# Recognition of a Phosphatidylglycerol/Phosphatidylinositol Transfer Protein by a Nanobody

Target, phosphatidylglycerol/phosphatidylinositol transfer protein from Gigasporaceae (possibly one domain of it): MNQKFILAFILLVALSNPYDHFNIIVSPDPLIPGQNATFSVSGTLKQDITNNGVLIIEFQNQYFVPVGVDPTTSVPQTTAGNQFNVIFELKVPPNLPSSYNILAMIENGDVPIGCAIAQVN

Starting nanobody (VHH), with each chain numbered sequentially as shown: QVQLVESGGGLVQAGGSLRLSCAASGYLSLNTMMGWFRQAPGKEREGVAAMLIYFGPPLYADSVKGRFTISRDKGKNTVYLQMDSLKPEDTATYYCAAHDFGDTSPGDRHWGQGTQVTVSS

Modelled complex:
């Protein structure tokens, strides 16, 4: 895909797909490095999630540097205007520091739908 | 592939302002996260501010909240750092960095060459 087409696609997506701010609830809170935790991401959709929906979780230290790899899970198909709730159980990185950020991104076929952010200081 | 070029650094008196720019060339995905980092002589590199360039709210280090603002140009792959109420402690080389959300392997983060900011008392 050439530079001109990529730039036009990016601009179109940015203008037509407004940012959704979702809620994230973690258990336990604060997270315990090396142990399993449950991540509940929820909100009301402005856009459809088809059968290509995914939730991506990224842990960061307090300086925004990623910790570990970004785990993912599928998101059920959901029509715009509806509430969704995705529960993702995963192992917390064993090297997670005491201050950290959790970022959650919902994508539908490589298109960002919305995100949730939690900061723990 | 992706290259980042910082500009806008310089010498300024305490209480003054500077605006840094980071121009990205090459391919950026819709989920690219870009950020500003700084390193003073004899100190470790630390994160200052970050955002999802096409989609998402900004994050700030506590030391710069209320003084620094990260933003993006809707028409370009350019990220800015507006620095107000500058202090001598803000003296550092400022680096722009980018990584794709979900691609957190070591070496996936791209760095610029840095721009010097010097705040005189």
């Amino acid at each position: 895909m050439n530079q001109k087409f990529i730039l036009a696609f990016i601009l179109l997506v940015a203008l037509s797909n407004p940012y959704d701010h979702f809620n994230i609830i973690v258990s336990p809170d604060p997270l315990i490095p090396g142990q399993n935790a449950t991540f509940s991401v929820s909100g009301t959709l402005k856009q459809d999630i088809t059968n290509n929906g995914v939730l991506i979780i990224e842990f960061q230290n307090q300086y925004f540097v990623p910790v570990g790899v970004d785990p993912t899970t599928s998101v059920p198909q959901t029509t715009a205007g509806n509430q969704f709730n995705v529960i993702f159980e995963l192992k917390v990185p064993p090297n997670l520091p005491s201050s950290y950020n959790i970022l959650a991104m919902i994508e539908n076929g490589d298109v960002p739908i919305g995100c949730a952010i939690a900061q723990v200081n | 592939q992706v290259q980042l070029v910082e500009s806008g650094g310089g010498l300024v008196q305490a209480g003054g302002s500077l605006r840094l720019s980071c121009a990205a060339s090459g391919y950026l995905s819709l989920n690219t996260m870009m950020g500003w980092f700084r390193q003073a002589p004899g100190k470790e590199r630390e994160g200052v501010a970050a955002m999802l360039i096409y989609f998402g709210p900004p994050l700030y280090a506590d030391s710069v909240k209320g003084r620094f603002t990260i933003s993006r140009d809707k028409g370009k792959n350019t990220v800015y750092l507006q620095m107000d109420s500058l202090k001598p402690e803000d003296t550092a080389t400022y680096y722009c960095a980018a990584h794709d959300f979900g691609d957190t392997s070591p070496g996936d983060r791209h760095w610029g060459q840095g721009t010097q900011v010097t705040v005189s008392s």

All structures here are modelled, and whether an edit strengthens, weakens or preserves binding is judged by computation, not by experiment.

## The CDR2 tip and the middle of CDR3

The first variant combines three neighbouring CDR2 edits, F55H, G56V and P57N, in the starting nanobody, which serves as the first incumbent. There, F55 packs against the target's P18, Y19 and P112, G56 grazes Y19, and P57 packs against Y19 and I117. If the three edits are applied to the binder, binding is predicted to stay roughly flat, so the incumbent is kept. H55 now contacts Y19, H21 and C115, V56 has no steady partner, and N57 only brushes H21 and I117. Perhaps the imidazole ring, still aromatic, makes up for part of what the other two positions lose.

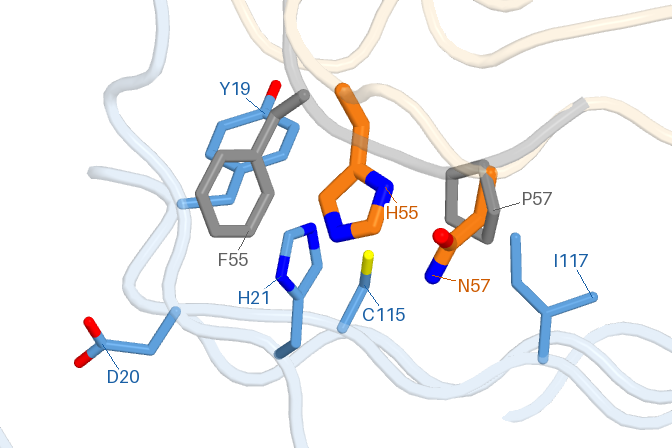
F55H and P57N in close-up, with old side chains gray, new ones orange and target residues Y19, D20, H21, C115 and I117 blue; the old binder is laid onto the new pose. These views use one predicted model apiece and draw its polar contacts as dashes; only those that persist from model to model count as bonds in the text.

G102K places a long, positively charged side chain in CDR3, where the backbone of G102 hydrogen-bonds to the target's D70. Model output for G102K: essentially unaltered binding to the target, and the edit is not carried forward. K102 forms salt bridges with E107 and D110, but the bond to D70 is gone. The new charge pairs may simply offset that loss.

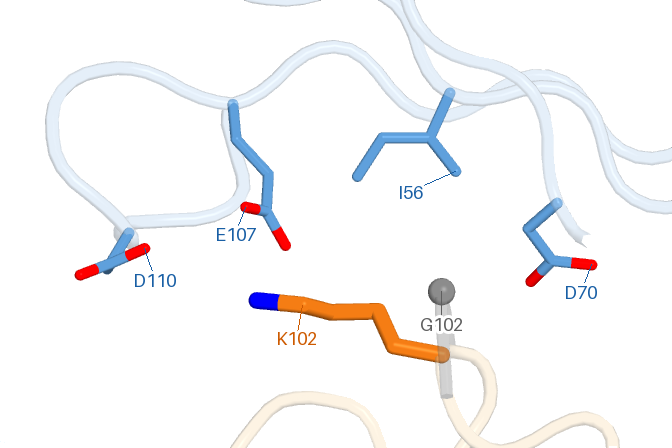
G102K in close-up, with target residues I56, D70, E107 and D110.

Y54R returns to CDR2, at a position where the incumbent's tyrosine has no steady target contact. The predicted consequence of Y54R for complex formation is no real difference, and Y54 stays. R54 merely skims the target's Y19. Small contacts appear elsewhere, from the binder's L30 to V111 and from N31 and F55 to M105, without a predicted benefit. A side chain with so little to touch probably has little influence.

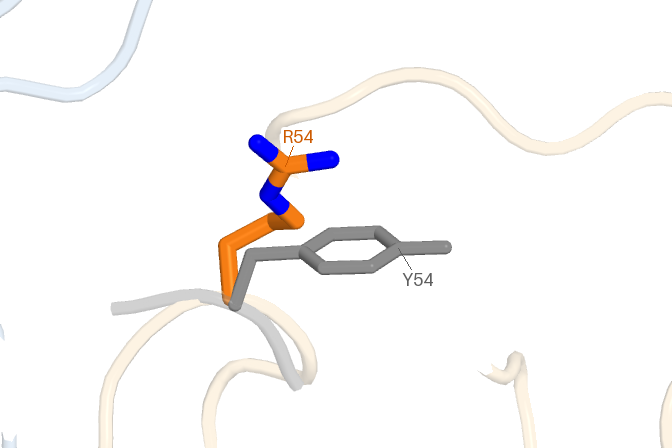
Y54R in close-up, the old binder laid onto the new pose, with no target residue near enough to be drawn.

## CDR3 beside E58 and P66

H99R changes a CDR3 histidine that hydrogen-bonds to the target's E58 and packs against P66. Once the H99R variant is adopted, the binder is predicted to bind the target far more tightly, and it becomes the new incumbent. R99 keeps the contact with P66 and forms a salt bridge with E58. Elsewhere, L52 reaches C115, the backbone of Y60 hydrogen-bonds to Q119, and D62 hydrogen-bonds to N121. The likely reason is charge: arginine is reliably positive, histidine often is not, and E58 is acidic.

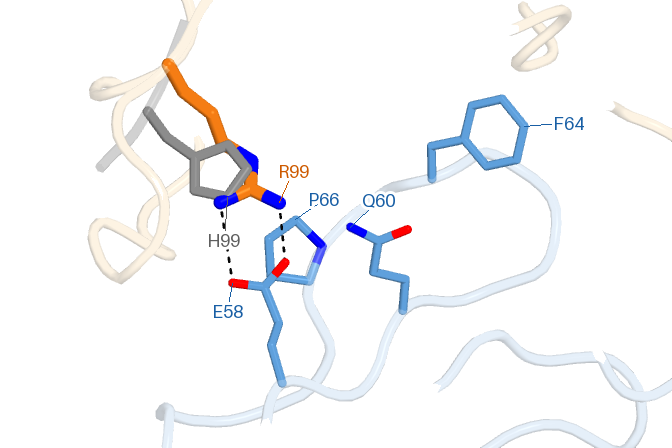
H99R in close-up, with target residues E58, Q60, F64 and P66.

## CDR2 and CDR1 around H21 and P112

G56E gives a CDR2 glycine an acidic side chain. In the incumbent, G56 lightly touches the target's H21 and C115. G56E yields a binder that, compared to the incumbent, is predicted to grip the target about as firmly, so glycine remains. The backbone of E56 hydrogen-bonds to H21, and the neighbouring Y54 packs against Y19. Since that bond comes from the backbone, the new carboxylate itself seems to add little.

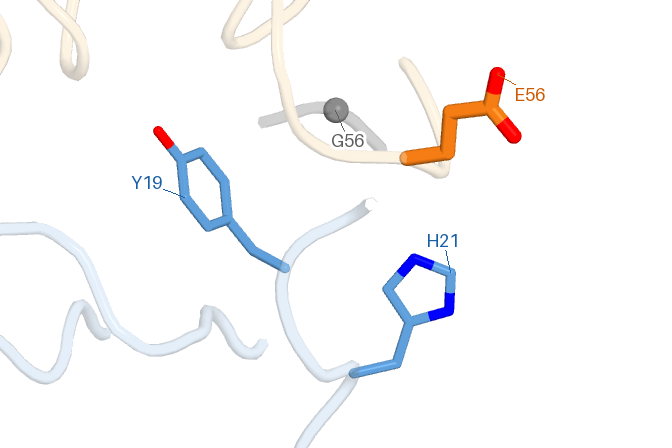
G56E in close-up, with target residues Y19 and H21.

L30S trims a greasy CDR1 side chain that packs against the target's P112. Predicted affinity class for L30S: unaltered, or nearly so, and L30 is retained. S30 still packs against P112. This spot apparently does not depend on the larger hydrophobic side chain.

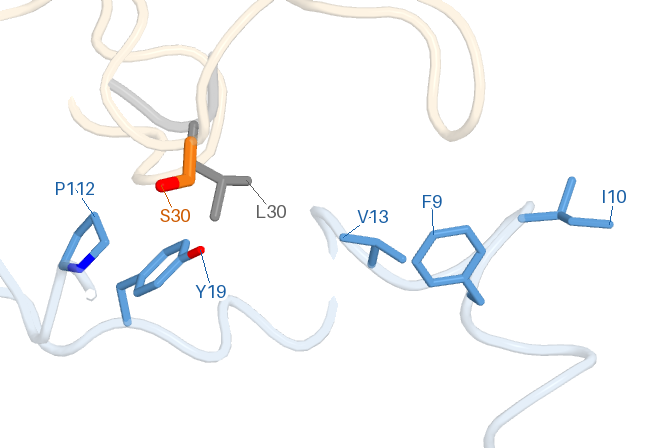
L30S in close-up, with target residues F9, I10, V13, Y19 and P112.

L28V, also in CDR1, swaps one hydrophobic residue for a slightly smaller one where the incumbent has no steady target contact. If L28V is applied to the binder, binding is expected to stay about level, and the incumbent is unchanged. V28 has no steady contact either, which fits a conservative edit away from the interface.

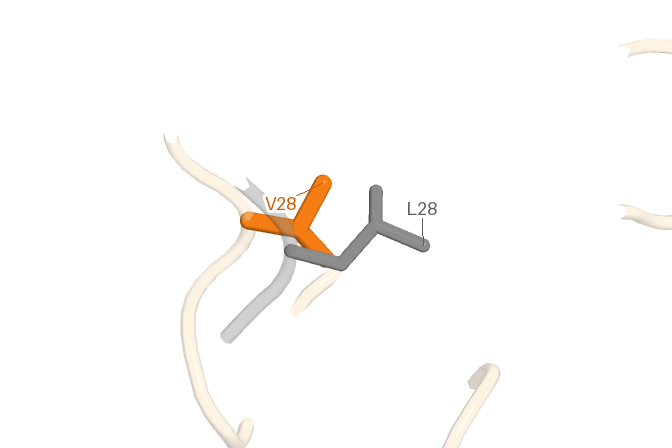
L28V in close-up, with no target residue near enough to be drawn.

## Positions 99 and 55

R99S replaces the CDR3 arginine that forms a salt bridge with the target's E58 and packs against P66. Model output for R99S: severely impaired binding to the target, and R99 stays. S99 has no steady target contact. The backbone of G102 gains a hydrogen bond to E58, while D62 loses its bond to N121. Serine is short and uncharged, so it probably cannot replace arginine's pairing with E58.

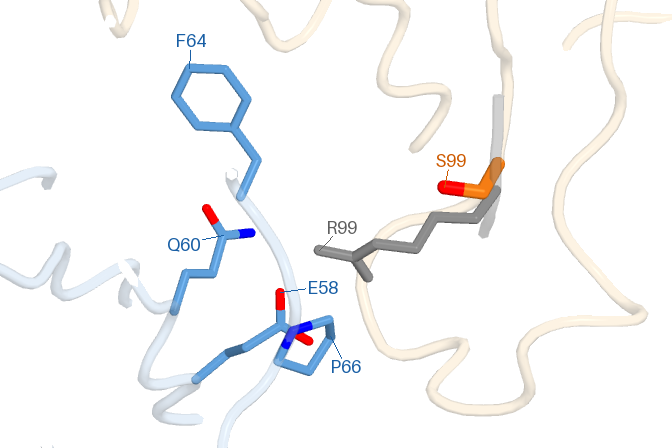
R99S in close-up, with target residues E58, Q60, F64 and P66.

F55R puts a positive charge at the CDR2 position where the incumbent's phenylalanine packs against the target's Y19 and P112. The predicted consequence of F55R for complex formation is a large loss, and F55 is kept. The model does not settle on a trustworthy arrangement for this complex, so no contacts can be assigned to R55. A plausible reason is that a charged side chain is a poor substitute for an aromatic ring beside tyrosine and proline.

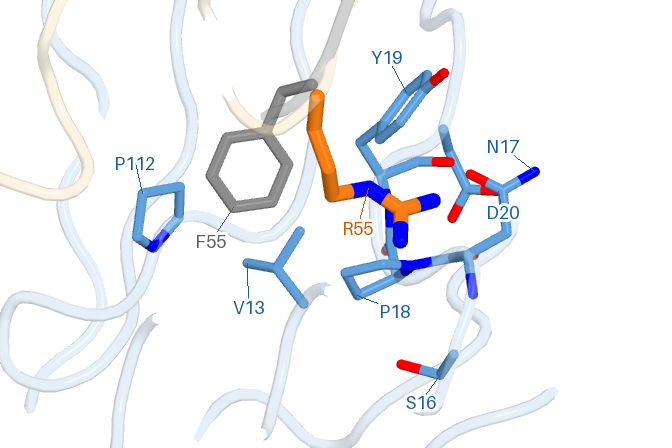
F55R in close-up, the variant laid onto the earlier design's pose, with target residues V13, S16, N17, P18, Y19, D20 and P112.

## CDR2 beside H21, C115 and I117

The next variant spreads three edits over the three loops: L30K, G56E and R109Y. In the incumbent, L30 packs against the target's P112, G56 lightly touches H21 and C115, and the R109 side chain hydrogen-bonds to the backbone of F64. Once the triple variant is adopted, the binder is predicted to bind the target much as before, and none of the edits is carried forward. K30 still packs against P112, the backbone of E56 bonds to H21, and Y109 lightly touches F64, V65 and P66. E46 gains a hydrogen bond to Y63, but P57 loses H21 and I117. Gains and losses may cancel, though the separate effects cannot be told apart.

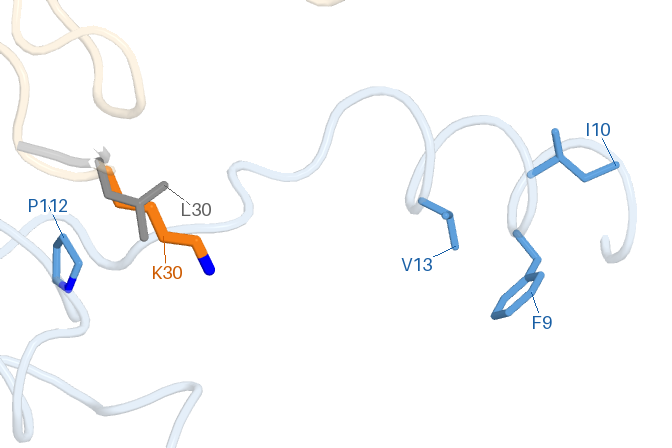
L30K in close-up, with target residues F9, I10, V13 and P112.

G56T tests a small polar side chain at the same CDR2 glycine, again starting from light contact with the target's H21 and C115. G56T yields a binder that, compared to the incumbent, is predicted to grip the target about equally firmly, and G56 stays. T56 only grazes H21, so there is little new contact to change the balance.

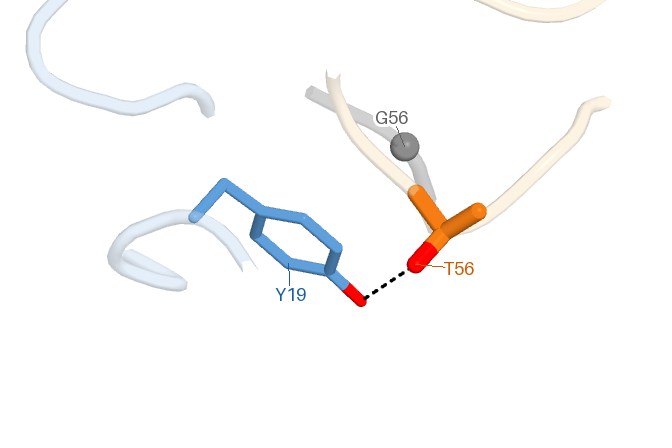
G56T in close-up, with target residue Y19.

P57A shortens a CDR2 proline that packs against the target's H21 and I117. Predicted affinity class for P57A: improved, and the variant becomes the new incumbent. A57 itself only brushes C115 and I117. Elsewhere, N31 packs against M105, L52 against L103, and the backbones of G47 and Y63 share a hydrogen bond, while R99 loses its packing on P66. These mixed changes do not clearly explain the gain.

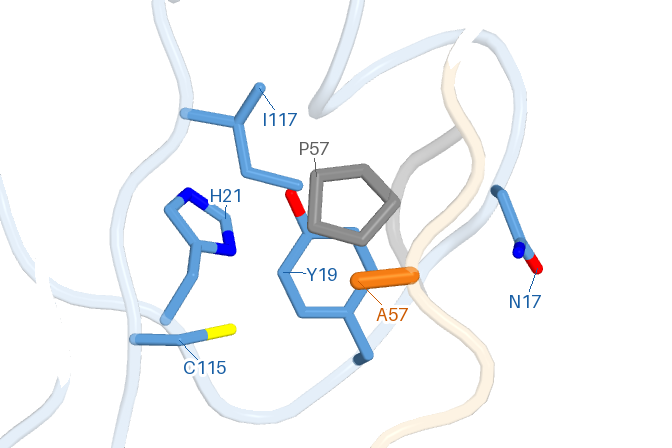
P57A in close-up, with target residues N17, Y19, H21, C115 and I117.

## CDR3 and CDR1 against the acidic residues

R99H restores the starting histidine to CDR3, in place of the arginine that forms a salt bridge with the target's E58. If R99H is applied to the binder, binding is predicted to go down sharply, and R99 stays. H99 still hydrogen-bonds to E58, and F101 gains packing on A104. A hydrogen bond alone therefore seems a weak replacement for arginine's dependable positive charge.

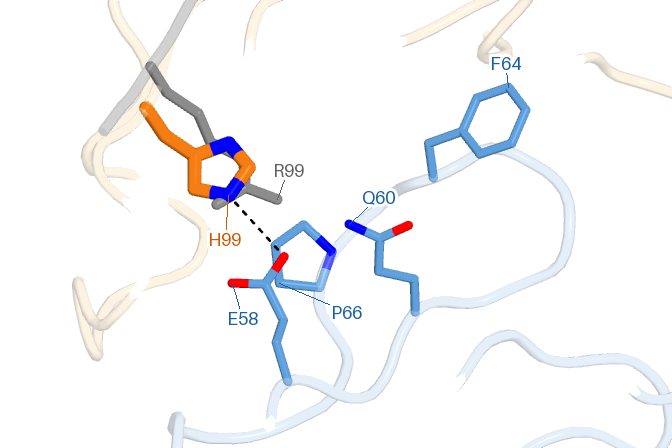
R99H in close-up, with target residues E58, Q60, F64 and P66.

The next variant joins N31Y in CDR1 with D108A and R109Y in CDR3. In the incumbent, N31 packs against the target's M105 and hydrogen-bonds to E107, D108 has no steady contact, and the R109 side chain hydrogen-bonds to the backbone of F64. Model output for the three edits: improved binding to the target, and all three enter the new incumbent. Y31 packs against M105, E107, D110 and P112, and hydrogen-bonds to E107 and to the backbone of D110. A108 remains without contact, and Y109 keeps the bond to F64. Tyrosine's larger, still polar side chain may account for the gain, but the edits are not separated here.

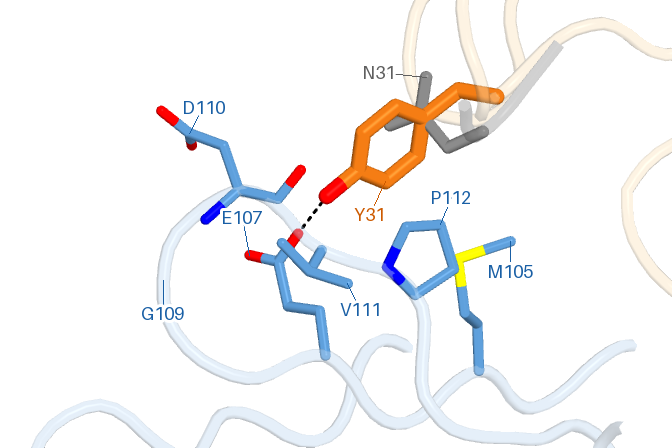
N31Y in close-up, with target residues M105, E107, G109, D110, V111 and P112.

Y31N, L52Y and F55I come next as one variant. In the incumbent, Y31 has the broad contacts just described, L52 packs against the target's L103 and C115, and F55 packs against Y19, M105, P112, I113, G114 and C115. The predicted consequence of the trio for complex formation is a large loss, and the incumbent stands. N31 keeps only the hydrogen bond to E107, Y52 packs against L103 and M105, and I55 retains most of its packing while its backbone bonds to N17. Reduced contact at position 31 may contribute, but the blame cannot be divided.

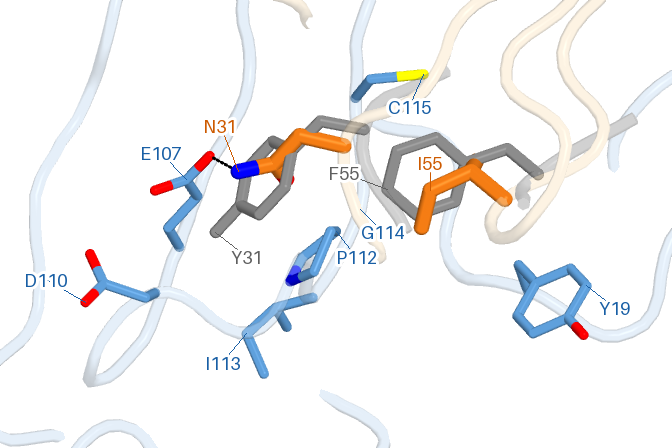
F55I and Y31N in close-up, with target residues Y19, E107, D110, P112, I113, G114 and C115.

Y31F, R99Y and D103E are also made together. In the incumbent, Y31 packs against and hydrogen-bonds to the target around E107 and D110, R99 forms a salt bridge with E58 and packs against P66, and D103 has no steady contact. Once this variant is adopted, the binder is predicted to bind the target more loosely, and the incumbent is kept. F31 preserves the packing but not the hydrogen bonds, Y99 has no steady contact, and E103 only touches P66. Losing the positive charge opposite E58 is a likely factor, though its share is unknown.

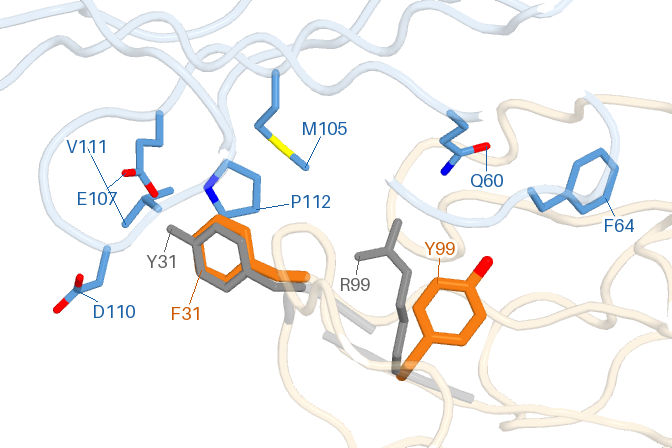
Y31F and R99Y in close-up, with target residues Q60, F64, M105, E107, D110, V111 and P112.

Y109A removes the CDR3 side chain that hydrogen-bonds to the backbone of the target's F64. Y109A yields a binder that, compared to the incumbent, is predicted to grip the target about as firmly, and Y109 stays. A109 has no steady contact, and E46 loses its bond to Y63, while the backbones of G47 and Y63 bond again. The tyrosine's single hydrogen bond appears to contribute little overall.

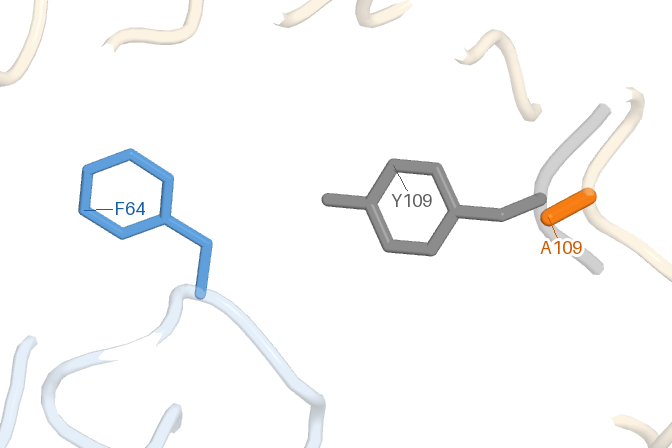
Y109A in close-up, with target residue F64.

The overall best design is thus the starting nanobody with N31Y, P57A, H99R, D108A and R109Y, predicted to bind far better than the start: QVQLVESGGGLVQAGGSLRLSCAASGYLSLYTMMGWFRQAPGKEREGVAAMLIYFGAPLYADSVKGRFTISRDKGKNTVYLQMDSLKPEDTATYYCAARDFGDTSPGAYHWGQGTQVTVSS

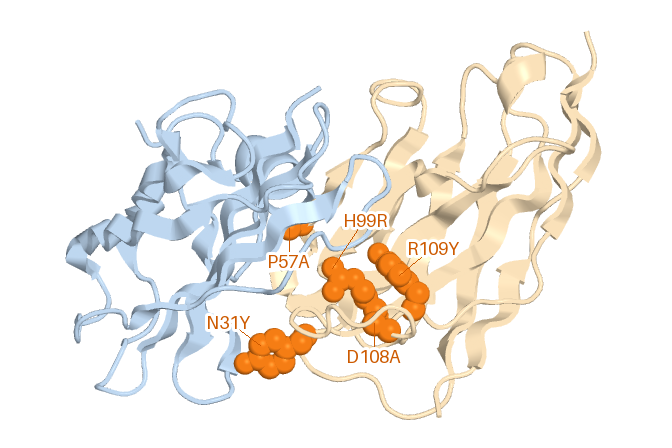
The whole final complex, with the target pale blue, the binder pale orange and the side chains that differ from the start shown as orange spheres.

## What this target wants from a binder

The predictions favor, above all, a positively charged arginine at position 99, opposite the target's E58. Histidine and serine there are both predicted to be far worse, and tyrosine appears only in a weaker combination.

At position 55, they favor an aromatic side chain against Y19 and P112. Arginine is the clear choice to avoid. Histidine is tolerated alongside two other edits, and isoleucine appears only in a losing group.

At position 31, tyrosine is the preferred candidate, being able to pack and hydrogen-bond around E107 and D110. Its benefit is never isolated, since it arrives with two other edits and is replaced only in combinations.

At position 57, small alanine is favored over proline, for reasons the contacts leave open. Positions 28, 54, 56, 102 and 109 tolerate the single edits tried, as does position 30 when leucine becomes serine. Extra contacts there, even K102's salt bridges, do not guarantee a predicted gain.